# Antibody recognition of a Sphingomonas MmcQ/YjbR family protein

Target, a MmcQ/YjbR family DNA-binding protein from Sphingomonas: MTDVSPVLARVRAVALLLPDVEERTQDGHSFVVGDAAFVRVRDGENGAAVVQVLDDVHHWADVAIGADTDWTLVEDRIAHSWELAAPRDLLEAGGR

Starting antibody Fv, each chain numbered sequentially: VH: QVQLVQSGAEVKKPGASVKVSCKASGYTFTLFELHWVRQAPGQGLEWMGYIFPATGSTSYHQNFKDRVTMTRDTSISTAYMELSRLRSDDTAVYYCARASEGKIALFALDIWGQGTTVTVSS VL: DIVMSQSPSSLSASVGDRVTITCKSSQSIFLERLNKNLLAWYQQKPGKSPKLLIYWASNRASGVPDRFSGSGSGTDFTLTISSLQPEDFATYYCQQSYKPPTFGQGTKLEIK

Computed backbone of the complex, before any changes:
Amino acid sequence: MTDVSPVLARVRAVALLLPDVEERTQDGHSFVVGDAAFVRVRDGENGAAVVQVLDDVHHWADVAIGADTDWTLVEDRIAHSWELAAPRDLLEAGGR
Amino acid sequence: QVQLVQSGAEVKKPGASVKVSCKASGYTFTLFELHWVRQAPGQGLEWMGYIFPATGSTSYHQNFKDRVTMTRDTSISTAYMELSRLRSDDTAVYYCARASEGKIALFALDIWGQGTTVTVSS
Amino acid sequence: DIVMSQSPSSLSASVGDRVTITCKSSQSIFLERLNKNLLAWYQQKPGKSPKLLIYWASNRASGVPDRFSGSGSGTDFTLTISSLQPEDFATYYCQQSYKPPTFGQGTKLEIK
């Protein structure tokens, strides 16, 4: 069982390193680039944390979070989700 | 400490290929673009392209698009630039450089490797 | 490509002088989403890699002395060194990142 608060703190630390990211708390905890959400942290059943990111078809997908979570893989999923959500002008700046 | 350490100098013949490595330390490798910039002797800086290590996504300047390949190995925090079909005018110092983090210096190249001299001569 | 034109190509100055280097872009490099001009200045000493001095046209990078300042907007930008020191002998480059990055041709600063 993984509490939401430590998971959220770790997701926040990763997400805010990416360009033009803001945290939104009005409907739970989400992180947006431009006005598009790309990662969400929610309370799941029994209080377990749930992390959701966009997949390659722009659908929300759950990321498994537990005691033995490989956070390098989670960070890669968060970065990939940002790239899928980012506005065109951000993607093109710097040669993206 | 944040740093980029590149592989050593290379001497190549025309027509060969070169692969330069760039090992990152002191920061989260996958979350920052790595750019490659070269400088011919006595000349200015020329952007070659970038890789986003988290996804492996690349973008290459049109002058290099047919000859350059940028890759990475996230398990050892290392990026690679390979330039094929070398010509004498590819003689240059090749730099890797990190694009700055999101809230600070967005898209500026804030950390540079020490450079790798590639000499192409017959 | 966005062309970045620096002037002068070279100059000589004495310790203590105020030095101004200009950089013009062939189109605006102002990114409205961020309200920033995506211009950086780099210093490169002989045999060394470039060092970031200024980002977003006017923000000094960490560890850069107060004598370095940047200004400008849109297409016209300036790097100023308010009191030249012997260690400022270098070539200076501007760079835009609004599109795929391009660099100015450089300005070589020689100390008398």
């Amino acid at each position: 069982m993984t509490d939401v608060s430590p998971v959220l703190a770790r997701v926040r630390a990763v997400a805010l390193l990416l360009p033009d990211v803001e945290e939104r708390t009005q409907d739970g905890h989400s992180f947006v680039v431009g006005d598009a959400a790309f990662v969400r942290v929610r309370d799941g059943e029994n209080g377990a944390a749930v992390v959701q990111v966009l997949d390659d078809v722009h659908h929300w997908a759950d990321v498994a979070i537990g005691a033995d979570t490989d956070w390098t893989l989670v960070e890669d999923r968060i970065a990939h989700s940002w790239e899928l959500a980012a506005p065109r002008d951000l993607l093109e700046a710097g040669g993206r | 400490q944040v740093q980029l350490v590149q592989s050593g100098a290379e001497v190549k013949k025309p027509g060969a290929s070169v692969k330069v490595s760039c090992k990152a330390s002191g920061y989260t490798f996958t979350l920052f673009e790595l750019h490659w910039v070269r400088q011919a002797p006595g000349q200015g800086l020329e952007w070659m392209g970038y890789i986003f290590p988290a996804t492996g996504s690349t973008s290459y300047h049109q002058n290099f698009k047919d000859r350059v390949t940028m890759t990475r190995d996230t398990s050892i925090s290392t990026a690679y630039m390979e330039l094929s079909r070398l010509r004498s005018d590819d003689t240059a110092v090749y730099y890797c450089a990190r694009a700055s983090e999101g809230k600070i210096a967005l898209f500026a190249l804030d950390i540079w490797g020490q450079g790798t001299t590639v000499t192409v001569s017959s | 490509d966005i062309v970045m034109s620096q002037s002068p190509s070279s100059l000589s100055a004495s310790v203590g002088d105020r030095v101004t280097i200009t950089c013009k872009s062939s189109q605006s490099i102002f990114l409205e989403r961020l309200n920033k001009n995506l211009l950086a200045w780099y210093q490169q000493k002989p045999g060394k890699s470039p060092k970031l001095l200024i980002y977003w046209a006017s923000n000094r990078a960490s560890g850069v002395p107060d004598r370095f300042s940047g200004s400008g907007s849109g297409t016209d930008f300036t790097l100023t060194i308010s009191s030249l020191q012997p260690e400022d002998f270098a070539t200076y480059y501007c760079q835009q990142s609004y599109k795929p990055p391009t660099f100015g041709q450089g300005t070589k600063l020689e100390i008398k």

All structures and binding effects here are computed predictions, not measurements.

## Heavy-chain Y50L+G102P, light-chain R33L+L38R

Heavy-chain Y50 rests on target G95 and R96, and G102 shares a backbone hydrogen bond with target L17. Light-chain R33 forms a salt bridge with target D89, while L38 grazes target A93. With these swaps, predicted binding weakens, and the starting design remains the current lead. No reliable pose emerges; losing the salt bridge or stiffening the loop with proline could contribute.

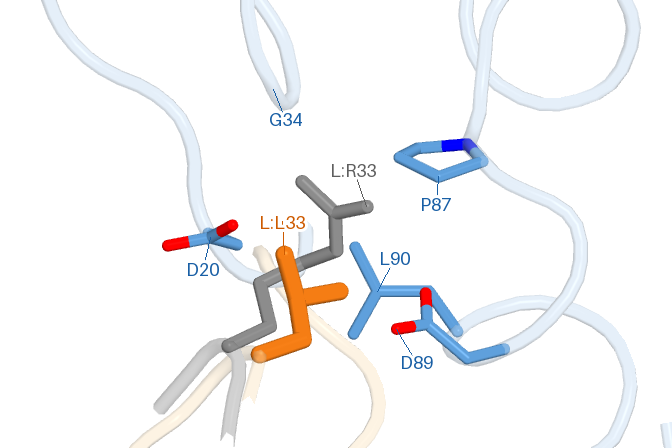
Light-chain R33L, overlaid on the earlier pose near target P87, D89 and L90, with the old side chain gray, the new orange and the target blue. In every panel, a dashed line is a polar contact in that particular model; the text counts only contacts that most of the models share.

## Heavy-chain Y50N+E101L, light-chain S97R+P100Y

Heavy-chain Y50 and light-chain P100 lie against target G95, heavy-chain E101 grazes target L17, and light-chain S97 bonds to the target G94 backbone. Against the current lead, predicted affinity stays near baseline, so nothing is kept. Heavy-chain L101 reaches target P19 and light-chain R97 bonds to target A93 and G94, perhaps offsetting looser packing on G95.

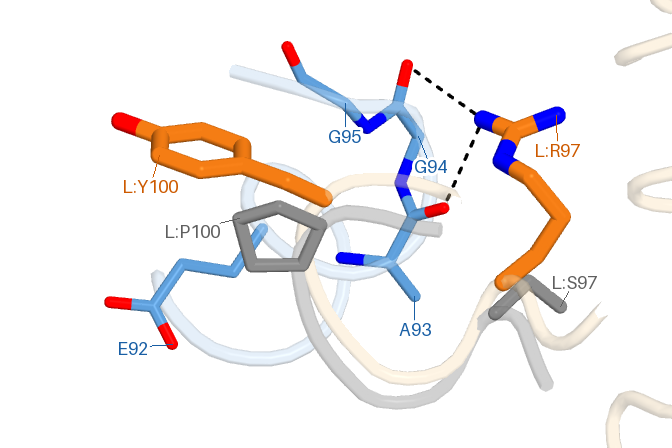
Light-chain S97R+P100Y beside target E92, A93, G94 and G95.

## Light-chain P101N

Light-chain P101 sits against target G94. Compared with the current lead, the swap is computed as equivalent and is left behind. Asparagine hydrogen-bonds to the G94 backbone, apparently an even trade for packing.

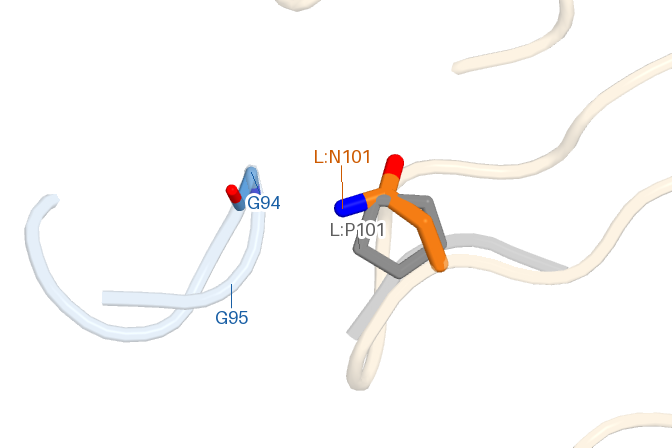
Light-chain P101N beside target G94 and G95.

## Heavy-chain E33S+F52G+T55I, light-chain S97R

Heavy-chain E33 pairs with target R96, F52 covers target A79, and T55 hydrogen-bonds to target E83. Light-chain S97 holds the target G94 backbone. This variant's predicted affinity is lower, and it is dropped. Its pose is uncertain, but removing a ring and polar partners together is plausibly costly.

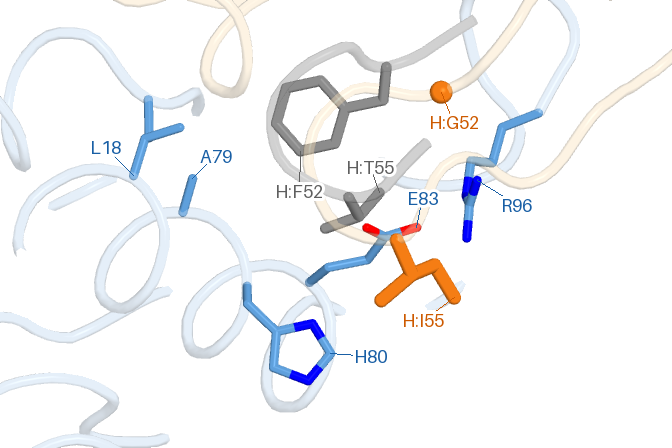
Heavy-chain F52G+T55I near target A79, H80 and E83.

## Heavy-chain T28R+Y50W+S57F, light-chain Y98F

Heavy-chain T28 grazes target E75, Y50 covers target G95 and R96, and S57 bonds to target E83. Light-chain Y98 skims target E92 and A93. Once swapped, the antibody is predicted to bind neither more nor less tightly, and the current lead stands. Heavy-chain R28 pairs with target E75 but approaches the like-charged R10, while heavy-chain W50 adds bonds to the target backbone. Lost hydrogen bonds to target E83 may cancel any gain.

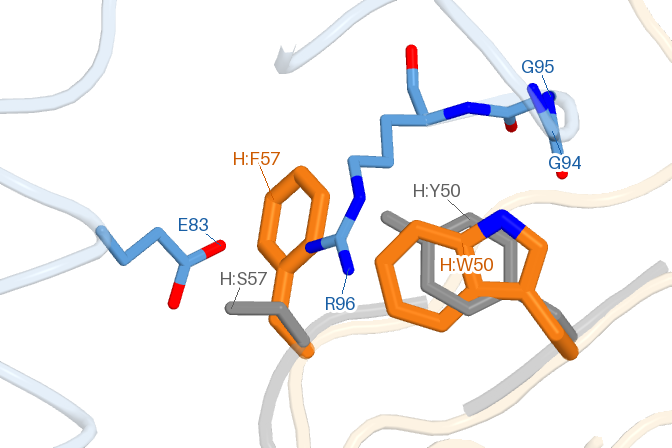
Heavy-chain Y50W+S57F near target E83, G94, G95 and R96.

## Heavy-chain T28S+F52L, light-chain L31F+L34F

Heavy-chain T28 skims target E75 and F52 meets target A79; light-chain L31 and L34 touch target D89 and D20, respectively. Relative to the current lead, these swaps lower predicted affinity and are discarded. Without a dependable pose, the contacts cannot explain why.

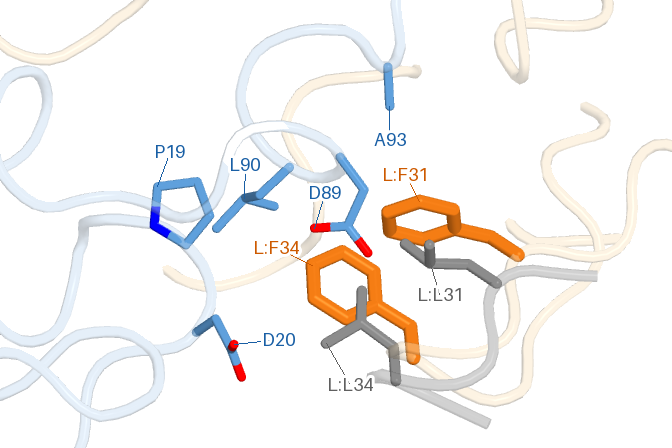
Light-chain L31F+L34F near target D20, D89 and L90.

## Heavy-chain E101Q

Heavy-chain E101, in CDR-H3, only brushes target L17. The computed comparison comes out far better, making this variant the current lead. Glutamine settles against target P19, and heavy-chain F52 and T55 gain packing on target E83. Shedding a negative charge while keeping the shape and hydrogen-bonding ability may suit a target loop that carries the acidic D20.

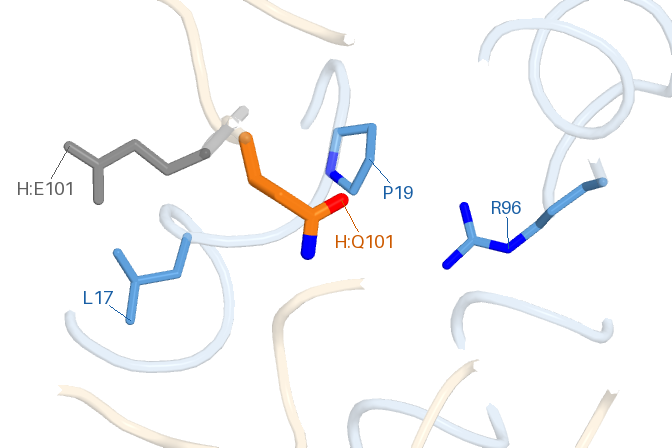
Heavy-chain E101Q with target L17, P19 and R96.

## Heavy-chain Y50D+K103R+F107L, light-chain L38V

Heavy-chain Y50 covers target G95 and R96, K103 pairs with target D20 and E22, and F107 contacts target P19, L90, A93 and G94. Light-chain L38 skims target A93. The variant's predicted affinity is far lower, and it is rejected. No trustworthy pose results, though the missing aromatic rings are plausible causes.

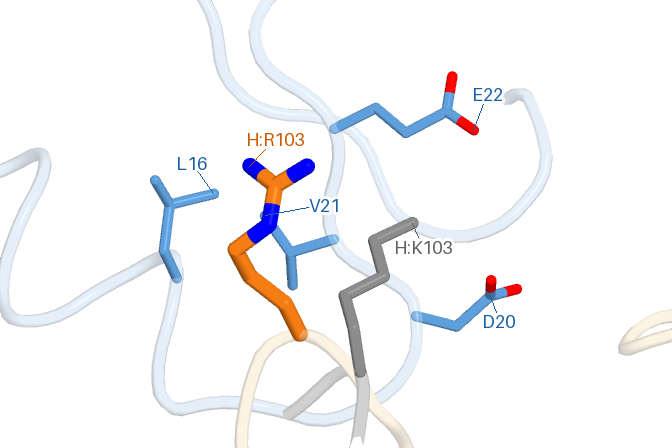
Heavy-chain K103R near target D20, V21 and E22.

## Heavy-chain T30R+F52W+Q101L, light-chain L31F

Heavy-chain T30 bonds to target D76, F52 meets target A79, E83 and R96, and Q101 rests on target P19. Light-chain L31 touches target D89. With these swaps in place, modelled binding is about as tight, and the current lead stays. Heavy-chain R30 forms a salt bridge with target D76, W52 reaches target L18 and W82, and light-chain F31 adds target L90 and A93. Lost contacts with target P19 and E22 may balance these gains.

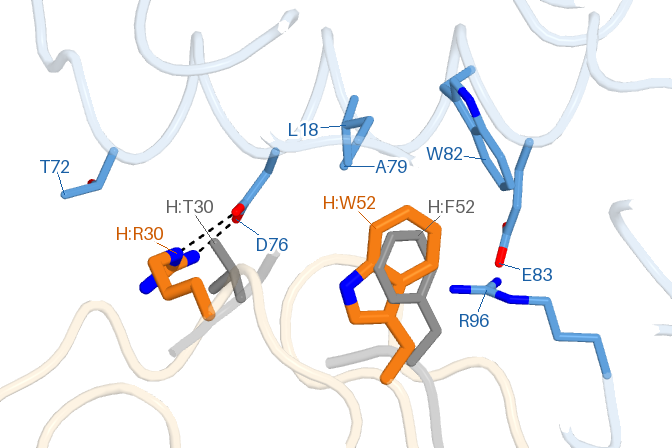
Heavy-chain T30R+F52W near target L18, D76, A79 and W82.

## Heavy-chain Y50E+A54K+Q101L, light-chain R33N

Heavy-chain Y50 lies on target G95 and R96, A54 grazes target D76 and A79, and Q101 meets target P19. Light-chain R33 pairs with target D89. Taking the current lead as baseline, predicted affinity falls sharply, so the swaps are dropped. The pose is unresolved; losing the ring and the salt bridge may both matter.

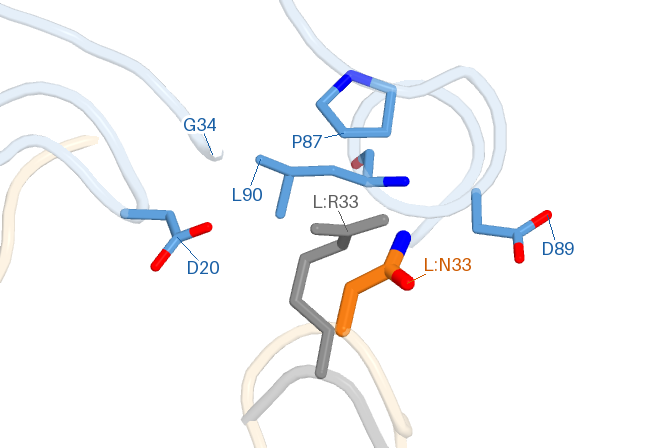
Light-chain R33N near target P87, D89 and L90.

## Heavy-chain Q101I

Heavy-chain Q101 leans on target P19. Set against the current lead, this swap is computed as far worse and is not kept. No reliable pose is available, but neutrality alone is evidently insufficient. Since leucine is tolerated in some combinations, isoleucine's branching next to the backbone may fit poorly, compounding the loss of the amide.

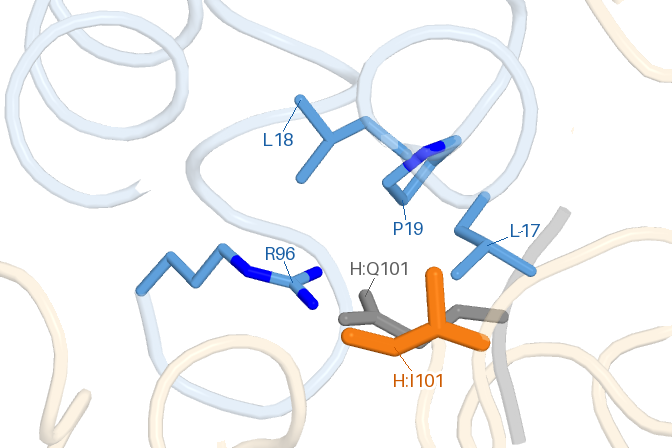
Heavy-chain Q101I near target L17, L18 and P19.

## Heavy-chain G102N+L106P+D110H, light-chain S97Q

Heavy-chain G102 bonds to the target L17 backbone, L106 touches target P19, and D110 has no lasting target contact. Light-chain S97 bonds to target G94. This variant has far lower predicted affinity and is set aside. Heavy-chain P106 and light-chain Q97 preserve their contacts, but heavy-chain N102 loses the backbone bond and K103 releases target E22. Removing glycine and adding proline may distort CDR-H3.

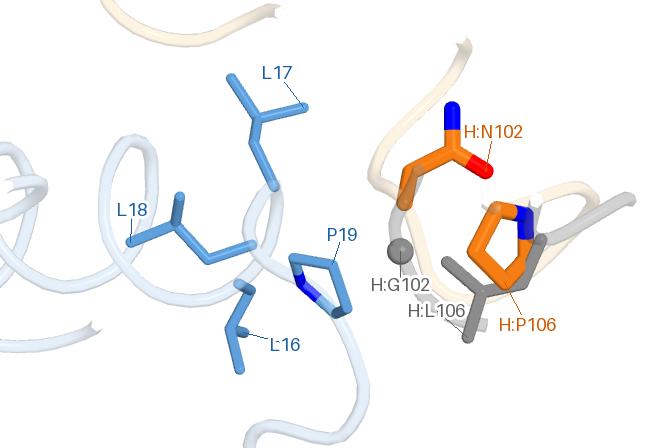
Heavy-chain G102N+L106P beside target L16, L17, L18 and P19.

## Heavy-chain E33R+I104E, light-chain L31F+P100S

Heavy-chain E33 forms a salt bridge with target R96, while I104 makes no persistent target contact. Light-chain L31 touches target D89, and P100 skims target E92 and G95. Once these swaps are introduced, predicted binding tightens, and all pass into the current lead. Heavy-chain R33 hydrogen-bonds to the backbone of target L91 and A93, and light-chain F31 spreads across target D89, L90 and A93. Light-chain K99 also gains a backbone bond to target G95. A better grip on this helix end may outweigh the lost salt bridge, although the trial isolates no single swap.

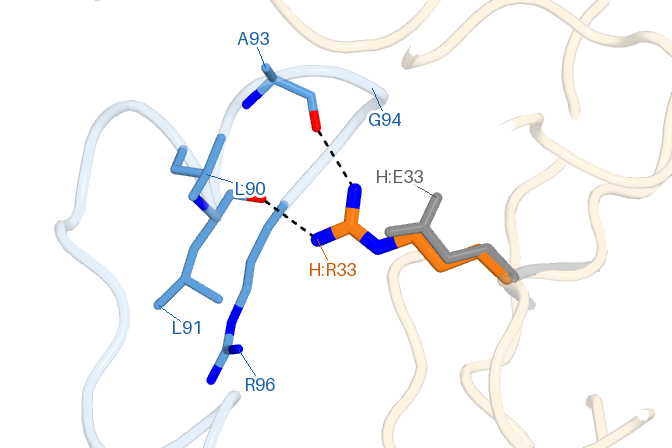
Heavy-chain E33R near target L91, A93 and R96.

## Heavy-chain G102L+F107L

Heavy-chain G102 now only brushes target L16 and L17, while F107 covers target L90 and A93. Relative to the current lead, the pair greatly lowers predicted affinity and is discarded. Heavy-chain L102 finds no stable contact, and L107 retains only target A93. Reduced loop flexibility, reduced hydrophobic coverage or both could be responsible.

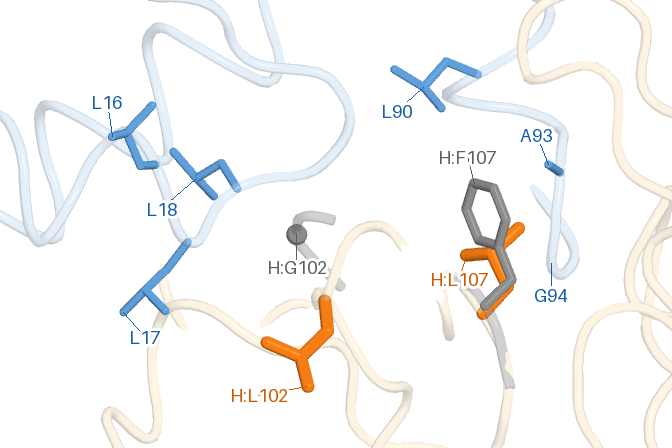
Heavy-chain G102L+F107L near target L17, L90 and A93.

## Heavy-chain T30S, light-chain Y98K

Heavy-chain T30 hydrogen-bonds to target D76, and light-chain Y98 skims target E92, A93 and G94. The computed comparison favors this variant, which becomes the current lead. Serine keeps the bond, lysine remains peripheral, and heavy-chain A54 gains packing on target D76. The contacts explain little, though lysine's charge may complement the acidic surface nearby.

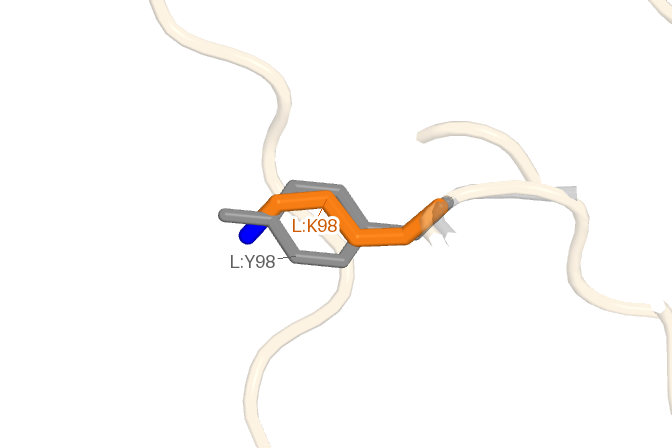
Close-up of light-chain Y98K, with no target residue near enough to draw.

## The resulting design and what the target wants

The best design carries heavy-chain T30S+E33R+E101Q+I104E and light-chain L31F+Y98K+P100S. Its interface is confidently modelled, and it is predicted to bind far better than the start.

Final sequence: VH: QVQLVQSGAEVKKPGASVKVSCKASGYTFSLFRLHWVRQAPGQGLEWMGYIFPATGSTSYHQNFKDRVTMTRDTSISTAYMELSRLRSDDTAVYYCARASQGKEALFALDIWGQGTTVTVSS VL: DIVMSQSPSSLSASVGDRVTITCKSSQSIFFERLNKNLLAWYQQKPGKSPKLLIYWASNRASGVPDRFSGSGSGTDFTLTISSLQPEDFATYYCQQSKKSPTFGQGTKLEIK

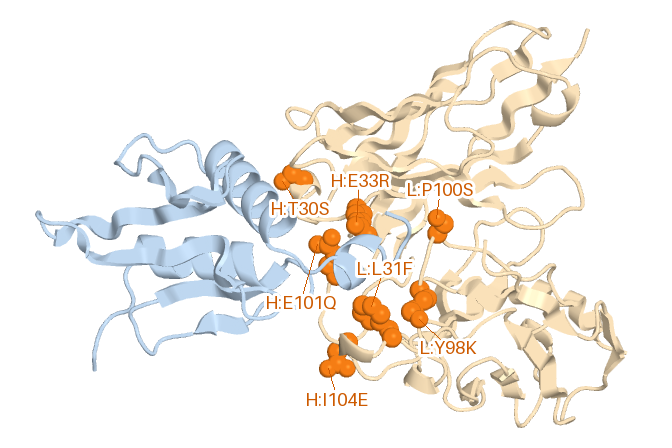
The final complex, with the target pale blue, the antibody pale orange and changed side chains as orange spheres.

The predictions most clearly favor glutamine at heavy-chain 101, which in the final model rests on target P19 and hydrogen-bonds to the L17 backbone.

Along target D89 to R96, they favor aromatic packing combined with bonds to the exposed backbone. Heavy-chain Y50 and F107 and light-chain F31 supply the rings; heavy-chain R33 and S59 and light-chain S97 and K99 supply the bonds. Target acids are met by small hydroxyl groups or positive charges: D76 by heavy-chain S30, E83 by heavy-chain T55 and S57, and D89 and E92 by light-chain R33 and K99.

The predictions argue directly against glutamate or isoleucine at heavy-chain 101. More tentatively, because the swaps come in groups, they discourage removing the rings at heavy-chain 52 and 107, placing an acid at heavy-chain 50, replacing heavy-chain G102, or giving up light-chain R33.